Substitutions in an antibody Fv against a phosphopantetheine-binding protein

Our target is a phosphopantetheine-binding protein from Ktedonobacter: MAKDSGQATVSSRVYEILRPYAEGIALTPETHLSDDLNIDSIELVEVGVALEKEFSNKRFTITGLKSCPTVQDLVKLVEQTVAAEQVQSV

Our starting binder is this antibody Fv: VH: EVKLQESGAELVKPGASVKLSCKASGYISTDSQMDWVKQRPGQGLEWIGNIKLNNGNTNYNEKFKNKATLTVDTSSSTAYMQLSSLTSDDSAVYYCARYQLVYTDDTVRLEVFWGQGTSVTVSS VL: DIVMTQSQKFMSTSVGDRVSITCKASQNVDKFVSWYQQKPGKSPKPLIYWASNRYTGVPDRFTGSRSGTDFTLTISNVQSEDLADYFCEQKYSRPATFGAGTKLELK

Let us look at the site. Binder residues carry HC or LC, for heavy or light chain, unprefixed residues are the target's, and numbering is sequential along each chain. The loop residues N38 and D40 lead into a helix that mixes hydrophobic I42, V45 and V49 with acidic E43 and E46. Around them lie Y21, E23, K53, I62, T63 and K66. Every structure and every effect on binding that we discuss is computed rather than measured. We compare each design with the current lead, initially the starting Fv.

Design 1. We begin in CDR-L3 with LC S93E, replacing a serine that has no consistent contact with the target. This variant is predicted to bind more tightly than the current lead. The glutamate finds no lasting partner either, although HC Q33 gains a hydrogen bond to D40, so the benefit may be indirect. We carry the substitution forward.

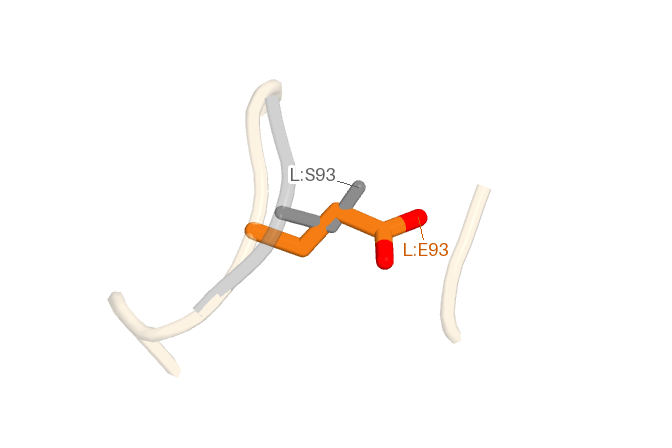
LC S93E, with the old side chain gray and the new one orange; target residues, blue in close-ups, are too distant to appear here. These views use one predicted model apiece and draw its polar contacts as dashes; some don't hold up in repeat predictions, and the text doesn't count them.

Design 2. HC N50L, in CDR-H2, replaces an asparagine that hydrogen-bonds to D40. In the model, it seems to diminish affinity greatly, and we keep the asparagine. Leucine only grazes N38, and HC Q33 also lets go of D40, despite new salt bridges from HC K52 to D40 and E43. The target's carboxylate probably needs polar partners here, and leucine's side chain cannot donate a hydrogen bond.

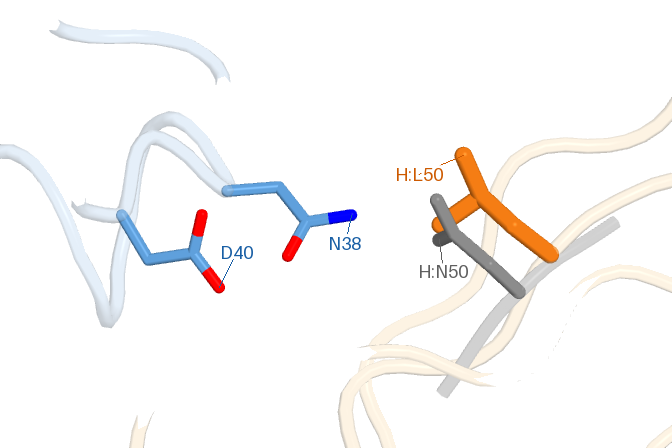
HC N50L with target residues N38 and D40.

Design 3. LC D30S, in CDR-L1, removes an aspartate that forms a salt bridge with K53. Against the current lead, this variant's predicted affinity is lower, so the aspartate stays. Serine scarcely reaches K53, and among other shifts the bridge between HC D31 and K66 disappears. A short, neutral side chain presumably offers too little in place of the charge pair.

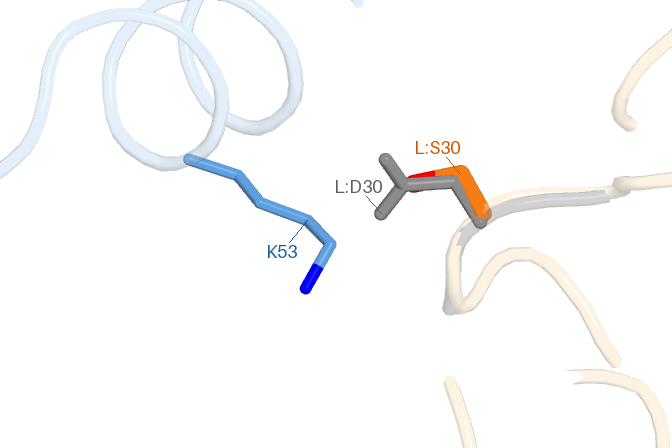
LC D30S with target K53, the old binder superimposed on the new pose.

Design 4. LC F32D, in the same loop, replaces a ring that rests against V45, E46 and V49. Computed affinity after this substitution is sharply reduced, and we set it aside. The aspartate loses both valines and sits against E46, another negative charge. We are likely paying twice, in lost hydrophobic packing and in repulsion.

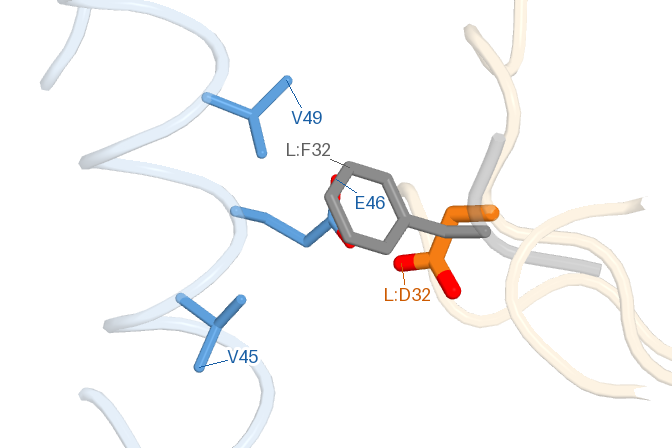
LC F32D with target residues V45, E46 and V49.

Design 5. LC F32L exchanges that same ring over V45, E46 and V49 for an aliphatic side chain. The bottom line is much poorer predicted binding, so phenylalanine remains. The model cannot place this complex reliably, leaving us no contacts to interpret. Taken with the aspartate, the result suggests that hydrophobicity alone is insufficient and that the ring's size or flat shape matters.

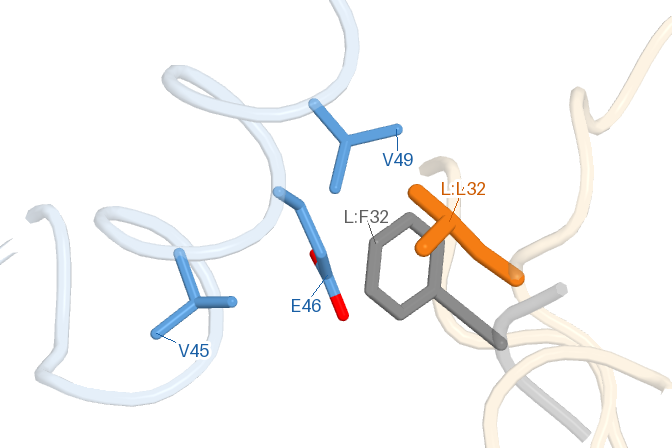
LC F32L with target residues V45, E46 and V49.

Design 6. HC E111L takes us to CDR-H3 and a glutamate with no persistent target contact. Given this substitution, predicted binding rises, and it joins LC S93E in the current lead. Leucine does not engage the target either, so contacts do not explain the gain. Removing a negative charge might suit this acidic site or help the loop settle.

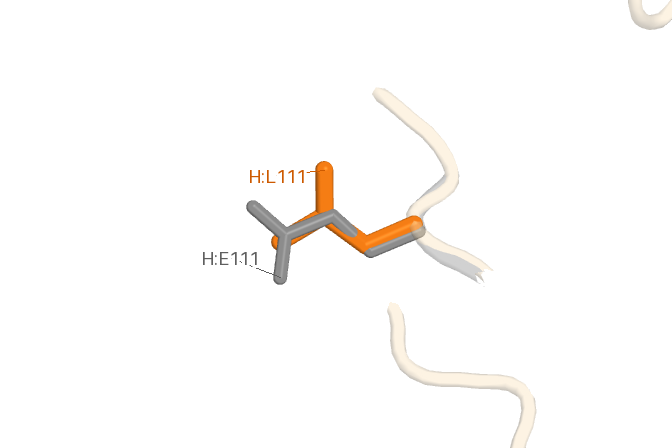
HC E111L, with no target residue near enough to draw.

Design 7. HC Y99R, also in CDR-H3, replaces a tyrosine lying against I42. This variant is expected to bind less tightly than the current lead, and we leave it behind. Arginine still meets I42 and adds a salt bridge to E46, but HC N50 loses its hydrogen bond to D40. The new charge pair may not repay the cost of removing the ring and disturbing other contacts.

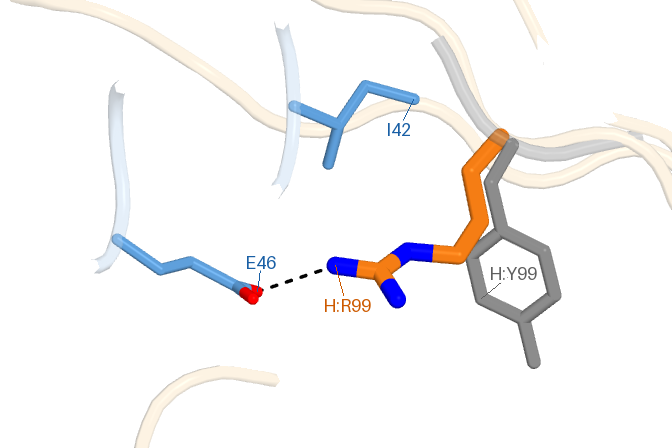
HC Y99R with target I42 and E46, the old binder superimposed on the new pose.

Design 8. LC R94W changes a CDR-L3 arginine that forms salt bridges with E23 and E43 and hydrogen bonds with the backbone of L37 and N38. It seems to cut modelled affinity severely, so we retain arginine. Tryptophan merely brushes E43. A neutral ring, for all its bulk, apparently cannot replace a group that supplies both positive charge and several hydrogen-bond donors.

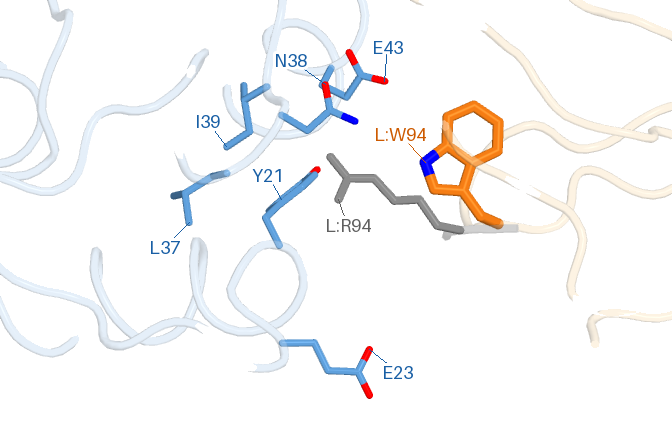
LC R94W with target residues Y21, E23, L37, N38, I39 and E43.

Design 9. Next door, LC P95L replaces a proline that has no stable contact with the target. Relative to the current lead, computed affinity is higher, and we adopt the substitution. Leucine has no regular partner either, but hydrogen bonds rearrange: HC D31 and HC K52 reach the backbones of S41 and N38 respectively, while HC N50 releases D40. Removing proline's backbone constraint may let the Fv seat itself differently.

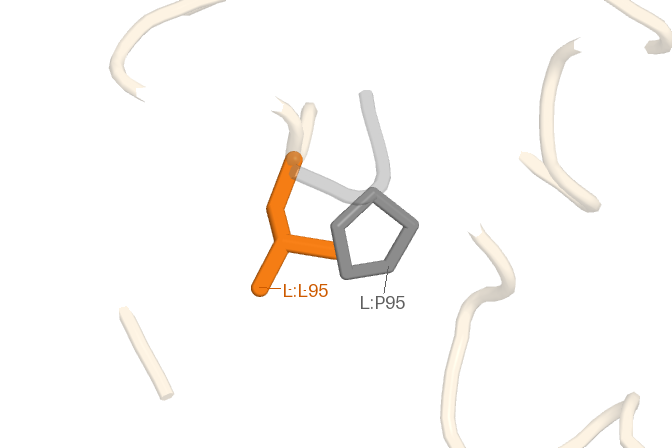
LC P95L, with no target residue near enough to draw.

Design 10. LC K91E reverses the charge of a CDR-L3 lysine that only skims E46. Predicted affinity afterward is greatly reduced, and the lysine stays. Glutamate is just as marginal a contact, while HC D31 and HC Q33 lose interactions around D40. Charges act at a distance, so repulsion from the acidic helix is a plausible cause.

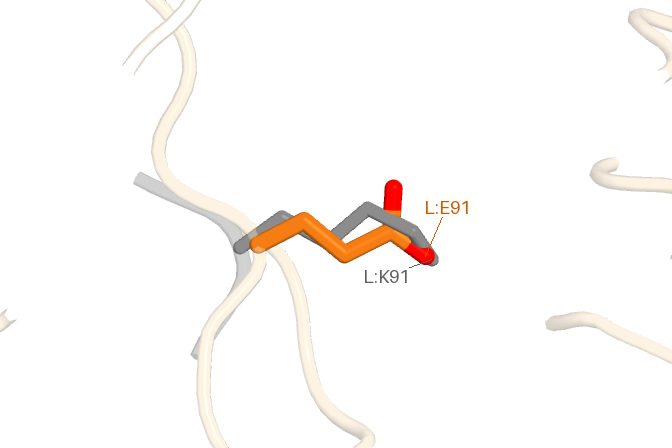
LC K91E, with no target residue near enough to draw.

Design 11. HC K52Y replaces a CDR-H2 lysine that pairs with D40 and E43 and hydrogen-bonds to the N38 backbone. The bottom line here is that predicted binding is essentially unaffected, and the current lead stands. Tyrosine lies against both acids and donates a hydrogen bond to E43, which probably compensates for the lost salt bridges.

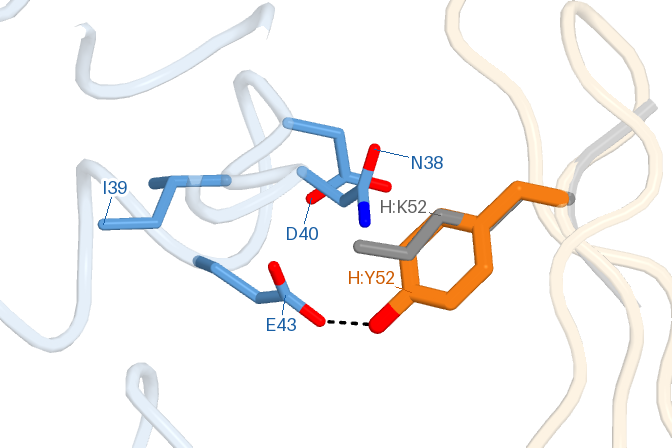
HC K52Y with target residues N38, I39, D40 and E43.

Design 12. HC Y103L changes a CDR-H3 tyrosine that covers I62, T63 and K66. With this substitution, modelled binding stays about level, and we keep the current lead. Leucine holds on to I62 alone, suggesting that the ring's wider reach adds little.

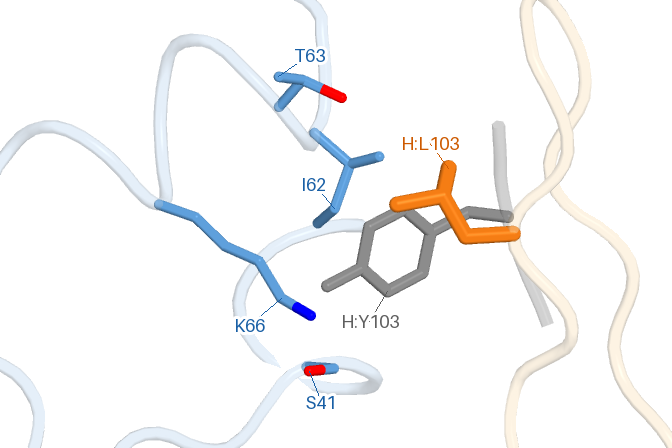
HC Y103L with target residues S41, I62, T63 and K66.

Design 13. LC D30Y returns us to the aspartate paired with K53. This variant is predicted to bind about as tightly as the current lead, which we retain. Tyrosine spreads over V49, A50 and K53. Recall that serine makes almost no contact here: the salt bridge appears replaceable, provided that enough packing takes its place.

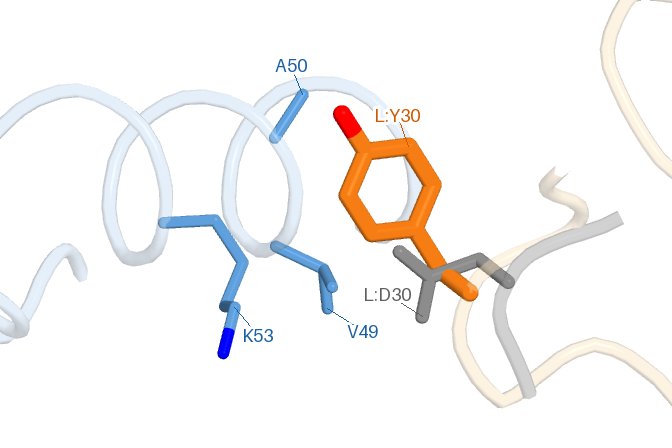
LC D30Y with target residues V49, A50 and K53.

Design 14. HC Y103M puts a flexible side chain where tyrosine meets I62, T63 and K66. It seems to leave computed affinity intact, and the current lead is unchanged. Methionine contacts I62 and K66. Tyrosine, leucine and methionine all reach I62, so that shared hydrophobic contact may be enough.

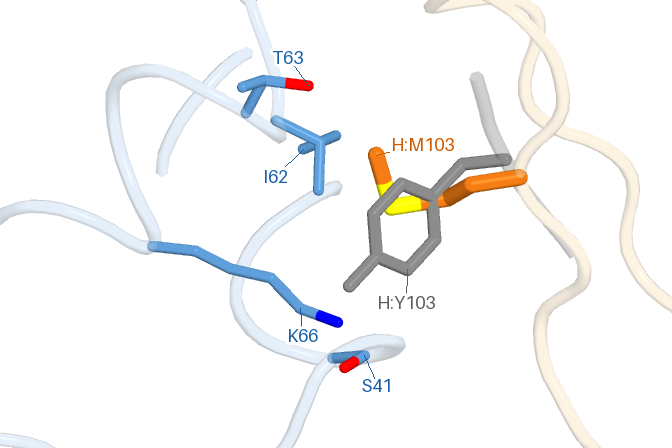
HC Y103M with target residues S41, I62, T63 and K66.

Design 15. HC Y99R comes up again, now in a binder carrying LC P95L, where the tyrosine only lightly touches I42. Against the current lead, predicted affinity is far lower, and tyrosine stays. No dependable binding arrangement emerges, so the cause is uncertain. Arginine is disfavored in both backgrounds, perhaps because its charge is hard to accommodate near hydrophobic I42 or because the ring supports the loop.

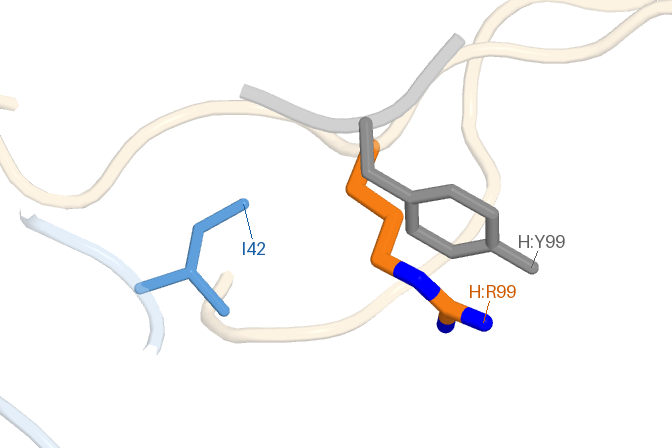
HC Y99R with target I42, the variant superimposed on the earlier design's pose.

Design 16. HC T104Q lengthens a CDR-H3 residue that has only glancing contact with I62 and T63. Expected affinity after the substitution is about unchanged, and we do not take it forward. Glutamine makes no sustained contact, while HC Y103 gains hydrogen bonds to S41 and K66 and HC L101 loses some packing. These shifts may simply cancel.

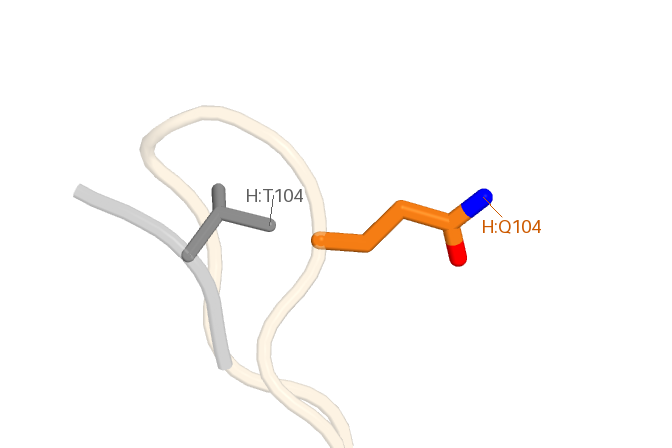
HC T104Q, the old binder superimposed on the new pose, with no target residue near enough to draw.

Our best binder overall is design 9, which combines LC S93E, HC E111L and LC P95L: VH: EVKLQESGAELVKPGASVKLSCKASGYISTDSQMDWVKQRPGQGLEWIGNIKLNNGNTNYNEKFKNKATLTVDTSSSTAYMQLSSLTSDDSAVYYCARYQLVYTDDTVRLLVFWGQGTSVTVSS VL: DIVMTQSQKFMSTSVGDRVSITCKASQNVDKFVSWYQQKPGKSPKPLIYWASNRYTGVPDRFTGSRSGTDFTLTISNVQSEDLADYFCEQKYERLATFGAGTKLELK

It is predicted to bind far better than the starting Fv, with a confidently modelled interface. None of its substitutions makes a consistent target contact when introduced, although in the final complex LC E93 rests against P20 and its backbone hydrogen-bonds to E46.

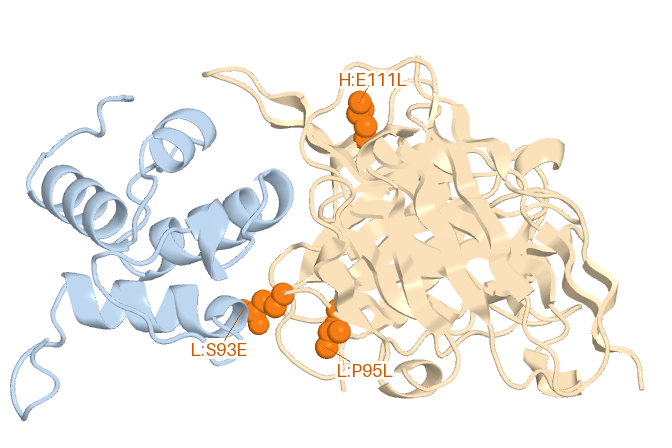
The final complex, with the target pale blue, the binder pale orange and the side chains that differ from the start as orange spheres.

So what does this target want? The predictions favor an aromatic ring at LC F32 over V45 and V49, and arginine at LC R94 between E23 and E43. They favor polar groups around D40, where HC D31, HC Q33 and HC K52 gather, and they prefer asparagine to leucine at HC N50. HC L101, HC L110 and LC W50 cover the hydrophobic patch around I42 and V45, though we have no substitutions to test them.

There is room for choice elsewhere: lysine or tyrosine at HC 52, aspartate or tyrosine at LC 30, tyrosine, leucine or methionine at HC 103, and threonine or glutamine at HC 104. The predicted gains come from outside the main contacts, with glutamate at LC 93 and leucine at LC 95 and HC 111. The predictions advise against acids at LC 32 or LC 91 near E46, leucine at LC 32, serine at LC 30, arginine at HC 99, and trading the charged network of LC R94 for aromatic bulk.